# Swaps in a minibinder against sucrose-6-phosphate hydrolase

The target is sucrose-6-phosphate hydrolase from Bacillota, possibly a single domain of it.

Target sequence: MRQWTRQERYRILHDPQELWDMHEKISKSNYRQSFHIQPITGLLNDPNGFVWHDNKWHLFYQWCPWGAVHGLKYWYHIVSKDLVTWKNLGVCIMPDREYDNKGAYSGSAMPIGDSLYLYYTGNHRDEDWTRRSYTCLAKLKDDGWVEKYPLPLFGPNPKYSEHQRDPKIFM

Starting binder sequence: MTDKEAAKIVLKMLKDFADEKKGILSAKEILRKQFRAMDLVLDMFDNGVSPESILDFVENYKKRN

Modelled complex:
Amino acid sequence: MRQWTRQERYRILHDPQELWDMHEKISKSNYRQSFHIQPITGLLNDPNGFVWHDNKWHLFYQWCPWGAVHGLKYWYHIVSKDLVTWKNLGVCIMPDREYDNKGAYSGSAMPIGDSLYLYYTGNHRDEDWTRRSYTCLAKLKDDGWVEKYPLPLFGPNPKYSEHQRDPKIFM
Amino acid sequence: MTDKEAAKIVLKMLKDFADEKKGILSAKEILRKQFRAMDLVLDMFDNGVSPESILDFVENYKKRN
Repeated sequence: MRQWTRQERYRILHDPQELWDMHEKISKSNYRQSFHIQPITGLLNDPNGFVWHDNKWHLFYQWCPWGAVHGLKYWYHIVSKDLVTWKNLGVCIMPDREYDNKGAYSGSAMPIGDSLYLYYTGNHRDEDWTRRSYTCLAKLKDDGWVEKYPLPLFGPNPKYSEHQRDPKIFM
Repeated sequence: MTDKEAAKIVLKMLKDFADEKKGILSAKEILRKQFRAMDLVLDMFDNGVSPESILDFVENYKKRN
């Protein structure tokens, strides 16, 4: 298996064929985890939120579709009524804005009224690969995707905030 | 039909969907809808849903989107 370049690791999937190819590779090894949370491809990373809302438990994870390689991160969404059986609702945050162009990182979830809001760290890289991070807000929609606020709540965050502290809440 | 044969048809249907939506939806919206469809299809394969039911799902997905 050849080493992945940085460009390959940090690209958005544009071709559903790649999803099928990666899924087929993983499916040959999936029998051992029939009772665990299984992504369609890649690797689920650190949980970003765990809340009761709308008569179910919501759990959000950082997800890298490329598997064991470090790369572009999304947020994946799963739900459960009993904390035992989980249903995949799929990707809910895609890193498709300038302020999160190289990943959707750590955050949390907060129910407000009938809506579920997601706070997350937007990972941005300049053309020279200089990192900037932002505190971002998004509202979960009925189609399973988020509606992102047009601009970050805060940022670029200072260097010491890169120690992966949760975003501050001002509400 | 096999899962692999069904996946080939699904991939064609999603390509046709993207072509149909050019100039109607933004490139980002098209990507999100293809990604969502494939995400759901792969989950259906994992849960043993028949290839025929998966194809029906994708056909209805195209109509709704």

All structures and outcomes here come from computation, and none has been checked by experiment.

## The target's loops and W145

Trial 1. What follows from swapping L to E at position 31, in the binder's second helix?

Prediction: Binding is expected to stay about the same. L31 rests against the target's H14 and M94, whereas E31 gives up M94 and adds a hydrogen bond to H14. The polar gain may offset the hydrophobic loss. The starting sequence remains the working design.

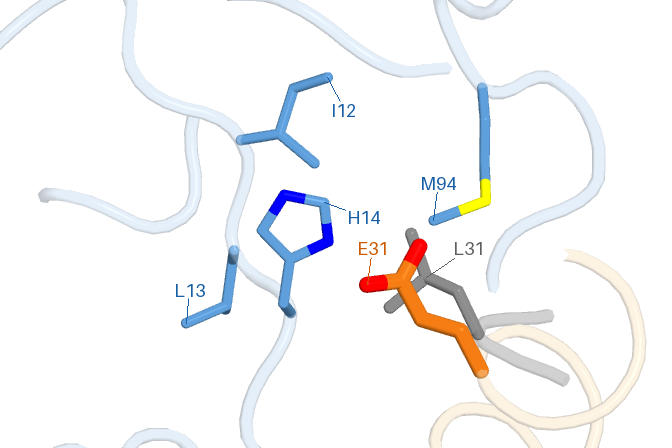
L to E at position 31 beside the target's L13, H14 and M94, with the old side chain gray, the new one orange and target residues blue. These views use one predicted model apiece and draw its polar contacts as dashes; the text follows the consensus of the predictions, so the two can differ.

Trial 2. What does R to Q at position 32, next along that helix, do?

Prediction: The swap is predicted to strengthen binding. R32 lies against the target's M94 and W145. Q32 leaves M94 but stays on W145, and its backbone now forms a hydrogen bond with that residue. A shorter, neutral side chain may let the helix settle more comfortably here. Q32 joins the working design.

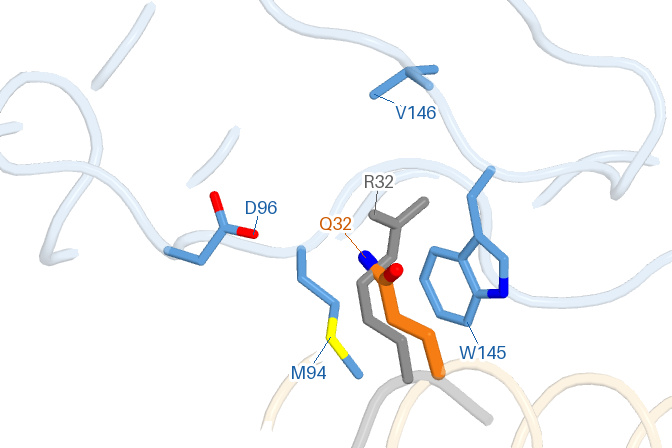
R to Q at position 32, with the target's M94, D96 and W145.

## The target's helix and the neighbouring strands

Trial 3. How does the binder fare with Q to D at position 32 and M to F at position 38?

Prediction: The pair is expected to reduce affinity sharply. Beforehand, Q32 meets the target's W145, and M38 sits against P16 and L19 of the target's helix. The variant has no reliable placement, so its contacts are unknown. A charge beside W145 or a rigid ring replacing flexible methionine could be responsible. Neither swap is kept.

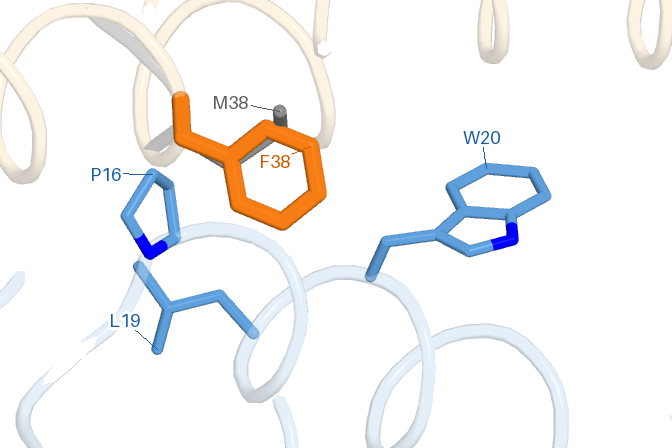
M to F at position 38, overlaid on the earlier design's pose, with the target's P16, L19 and W20.

Trial 4. What is the effect of K to R at position 4, in the binder's first helix?

Prediction: Modelled affinity is essentially unchanged. K4 touches the target's W20 and forms a salt bridge with E24. R4 preserves the bridge without touching W20, which suggests that either positive side chain serves. The working design keeps K4.

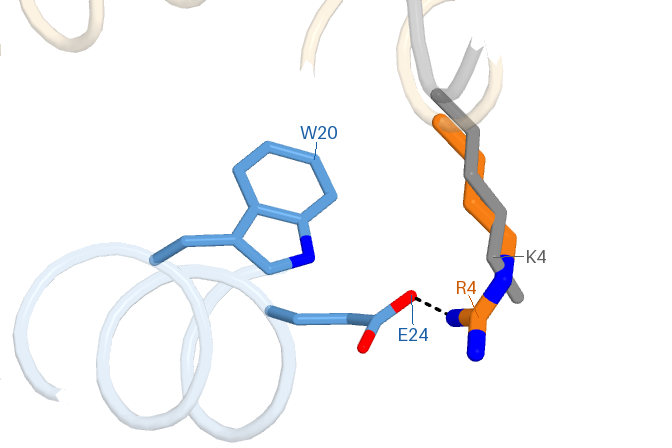
K to R at position 4, near the target's W20 and E24.

Trial 5. What happens with F to L at position 35 together with D to N at position 39?

Prediction: These swaps are predicted to boost binding greatly. In the second helix, F35 spreads across the target's L13 to P16, L19, M94 and W145, while L35 touches just L19 and W145. N39 stays against the target's G90 but lacks the hydrogen bond from D39 to the V91 backbone.

The thinner contacts do not explain the gain. Removing a partly buried charge or relieving crowding might, but the swaps cannot be judged separately. Both enter the working design.

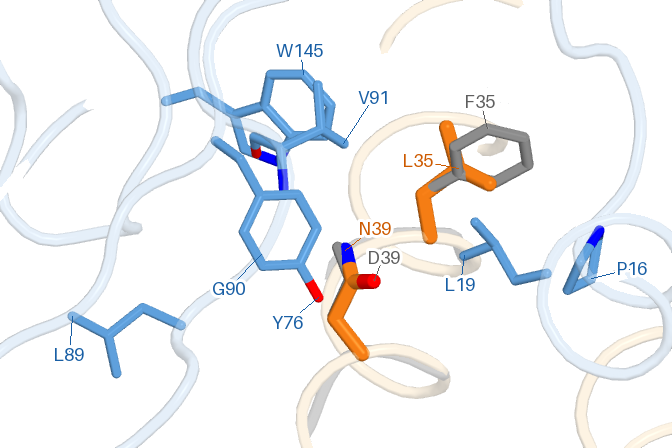
F to L at position 35 and D to N at position 39, with the target's L19, G90, V91 and W145.

Trial 6. What comes of L to F at position 42, further along the second helix?

Prediction: The swap is predicted to weaken binding substantially. L42 nestles against the target's L19, W20 and H23. F42 keeps these and reaches the target's F35, but the binder's K4 loses W20, its L35 loses L19, and its Q32 loses the hydrogen bond to W145. The larger ring may shift the whole binder. L42 stays.

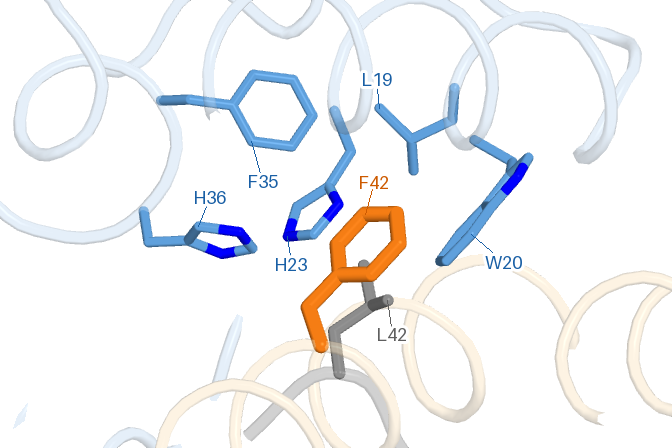
L to F at position 42, among the target's L19, W20, H23 and F35.

Trial 7. How do K to E at position 4 and L to D at position 14, both in the first helix, affect binding?

Prediction: A large drop in affinity is expected. In the working design, K4 touches the target's W20 and L14 covers P16, but the variant cannot be placed with confidence. E4 might be repelled by the target's E24, and D14 would put a charge against a nonpolar ring. Either could matter, and both are discarded.

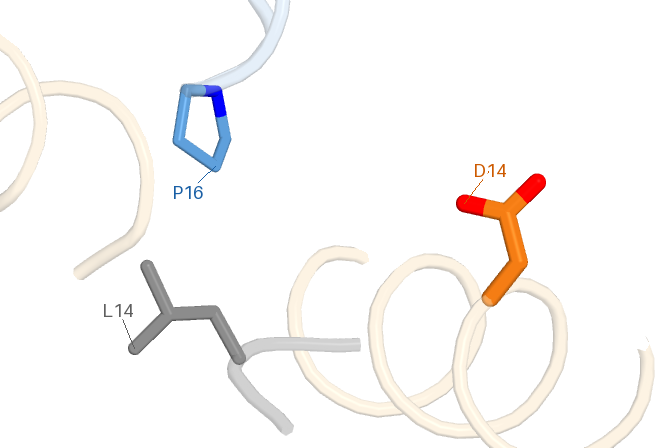
L to D at position 14, overlaid on the earlier design's pose, beside the target's P16.

Trial 8. What about L to E at position 11, in the first helix, with L to V at position 31?

Prediction: Together they are predicted to diminish binding severely. L11 lies across the target's P16, Q17 and W20, and L31 touches H14. No dependable arrangement emerges for the variant. Since position 31 tolerates glutamate, losing the hydrophobic L11 is a plausible cause, although valine is less suited to helices and may contribute. Both leucines remain.

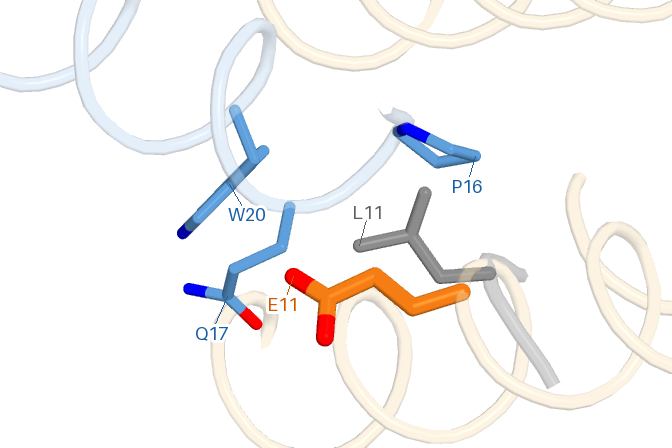
L to E at position 11, with the target's P16, Q17 and W20.

## The second helix from P16 to Y76

Trial 9. What does Q to K at position 34 do?

Prediction: This swap is expected to reduce affinity. Both side chains touch the target's P16, so the visible differences lie elsewhere. The binder's K28 trades its salt bridge with D96 for a hydrogen bond to that residue's backbone. Q32 and L35 lose interactions with the target's W145, while K33 gains one. The helix may sit less favorably, and Q34 is retained.

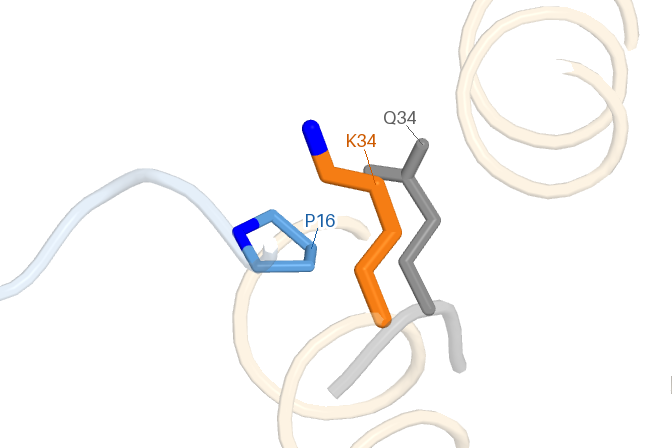
Q to K at position 34, next to the target's P16.

Trial 10. And Q to H at position 34?

Prediction: Histidine is predicted to weaken binding greatly. Q34 leans on the target's P16, whereas the H34 variant yields no trustworthy pose to inspect. Taken with the lysine result, this suggests that the site suits a neutral, flexible side chain better than a charge or a ring. The working design is unchanged.

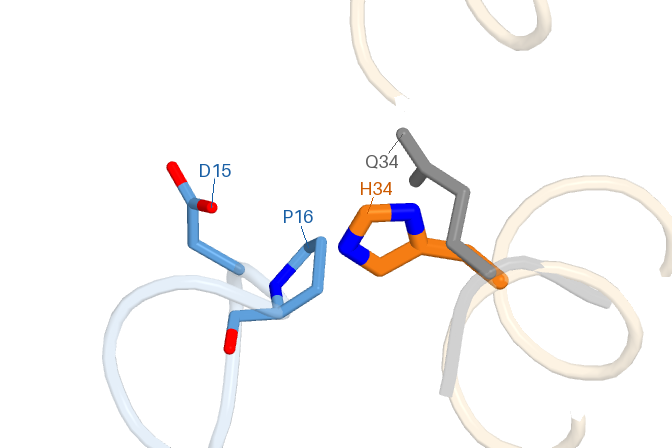
Q to H at position 34, overlaid on the earlier design's pose, with the target's D15 and P16.

Trial 11. What follows from N to L at position 39?

Prediction: Leucine is expected to enhance affinity. N39 touches only the target's G90, while L39 reaches L19, W63, Y76 and V91. These residues form a largely hydrophobic pocket, which probably welcomes leucine more than an amide or the original carboxylate. The gain comes despite the binder's D43 losing a hydrogen bond to the target's N88 backbone. L39 is carried forward.

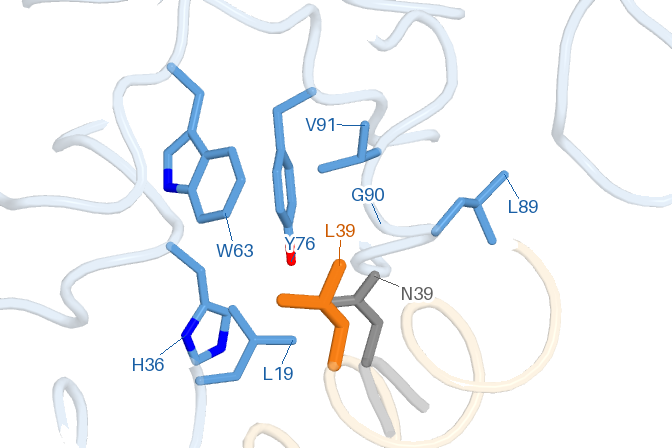
N to L at position 39, with the target's L19, W63, Y76 and V91.

## The flanks of the interface

Trial 12. What is the effect of Q to M at position 32?

Prediction: The swap is predicted to diminish binding. M32 touches the target's M94 and W145, much as the original arginine does, and lacks the hydrogen bond from the Q32 backbone to W145. The binder's R36 also loses its hydrogen bond to the target's D143 backbone. Hydrophobic contact apparently cannot replace the fit that glutamine allows, so Q32 stays.

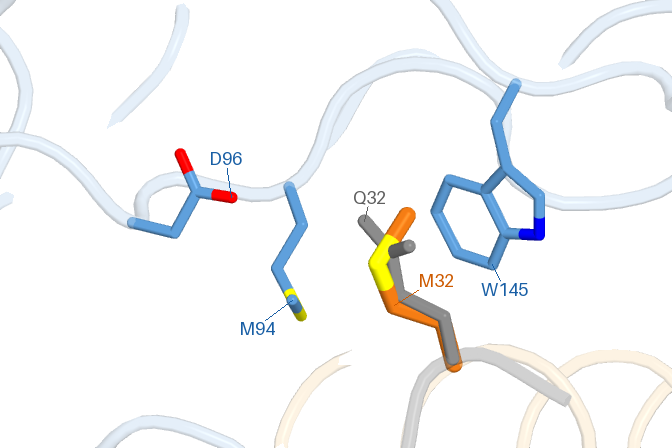
Q to M at position 32, beside the target's M94 and W145.

Trial 13. How does L to F at position 11 fare?

Prediction: Phenylalanine is expected to reduce affinity considerably. F11 meets the same target residues as L11, namely P16, Q17 and W20. However, the binder's K4 loses both W20 and its salt bridge with E24, and Q34 comes away from P16. The bulkier ring may prop the binder away from the target's helix. The swap is dropped.

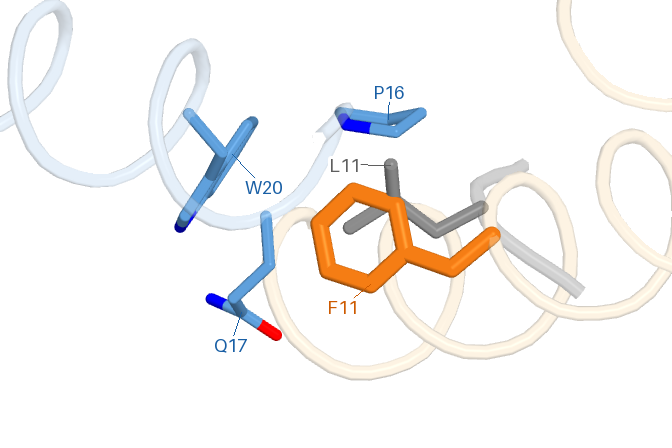
L to F at position 11, against the target's P16, Q17 and W20.

Trial 14. What happens with K to S at position 28 and L to Q at position 40, both in the second helix?

Prediction: The combination is predicted to strengthen binding. K28 forms a salt bridge with the target's D96 but also lies near the positive R97. S28 hydrogen bonds to D96 without that repulsion. L40 only grazes the target's N88, whereas Q40 lies against N88 and L89 and hydrogen bonds to the L89 backbone.

The binder's Q32 also gains a hydrogen bond to the target's C92 backbone, although R36 and D43 each lose one. Either swap could supply the benefit, and the working design takes both.

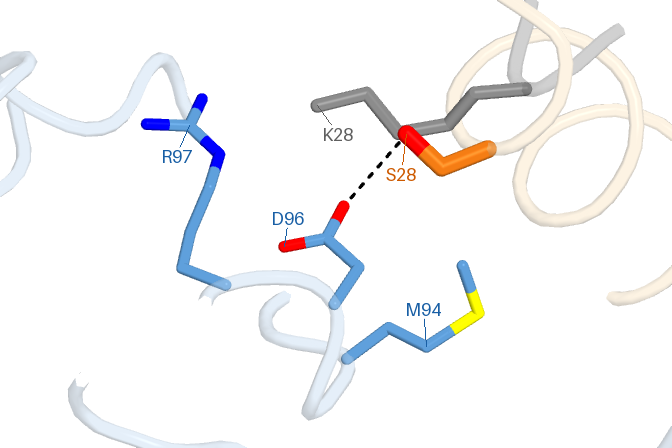
K to S at position 28, with the target's M94, D96 and R97.

Trial 15. What comes of L to Q at position 11 with K to Y at position 33?

Prediction: Binding is predicted to weaken. Q11 hydrogen bonds to the target's Q17 but abandons the contacts L11 makes with P16 and W20, and the binder's K4 loses W20 and E24. Y33 touches the target's W145, as K33 does. Lost hydrophobic cover at position 11 seems the likelier cause, though it is not isolated. Neither swap is adopted.

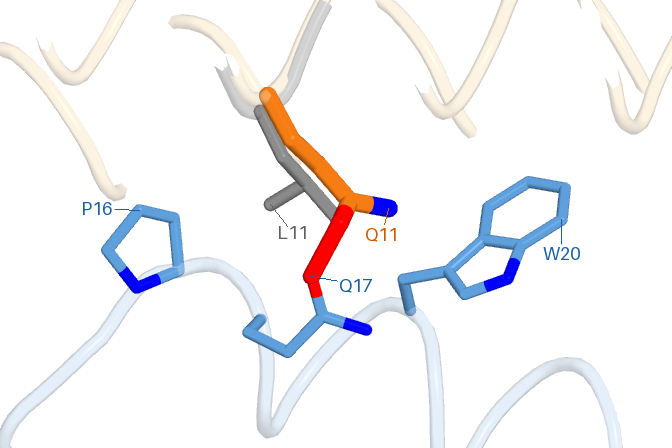
L to Q at position 11, near the target's P16, Q17 and W20.

Trial 16. What do L to V at position 14 and D to S at position 43 do?

Prediction: They are expected to reduce affinity markedly. L14 rests on the target's P16, and D43, in the second helix, touches N88. The variant's placement is too uncertain to reveal new contacts. Both replacements are smaller and might fall short of their partners, but their shares of the loss are unknown. L14 and D43 remain.

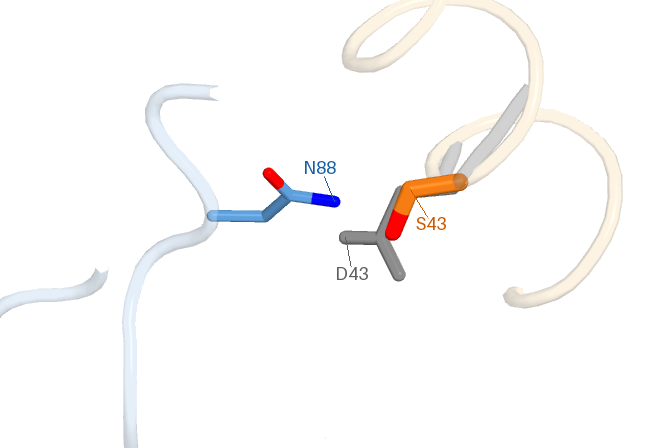
D to S at position 43, overlaid on the earlier design's pose, beside the target's N88.

## What the target wants from a binder

The best design is the one from trial 14, carrying S28, Q32, L35, L39 and Q40. It has a confidently modelled interface and is predicted to bind far more strongly than the starting binder.

Final sequence: MTDKEAAKIVLKMLKDFADEKKGILSASEILQKQLRAMLQVLDMFDNGVSPESILDFVENYKKRN

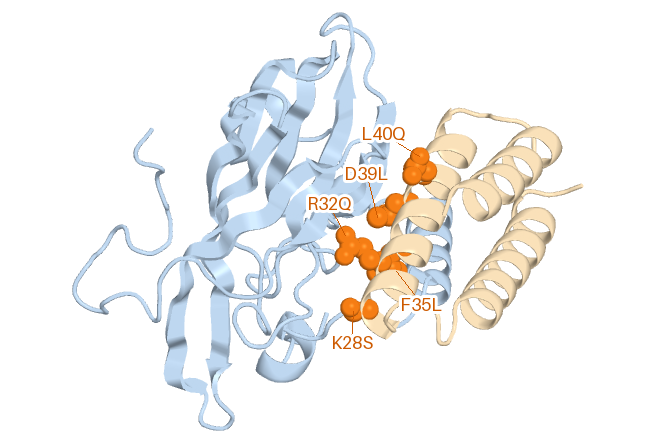
The whole final complex, with the target pale blue, the binder pale orange and side chains that differ from the start as orange spheres.

The predictions favor a core of medium-sized hydrophobic side chains. The binder's L11, L14, M38 and L42 cover the target's helix around P16, L19 and W20, with A7 and F45 also against W20. L39 fills the pocket by the target's W63, Y76 and V91, and L35 adjoins it on L13 and L19.

Around this core, the predictions favor neutral polar residues: glutamine at position 32 by the target's W145 and at position 34 by P16. S28 by D96 and Q40 by L89 are supported only as a pair. Position 4 accepts lysine or arginine opposite the target's E24, and position 31 accepts leucine or glutamate beside H14.

The predictions argue against phenylalanine at position 11 or 42, lysine or histidine at 34, and methionine at 32. With less certainty, since the evidence comes from paired swaps, they also discourage polar or shorter side chains in place of L11 and L14.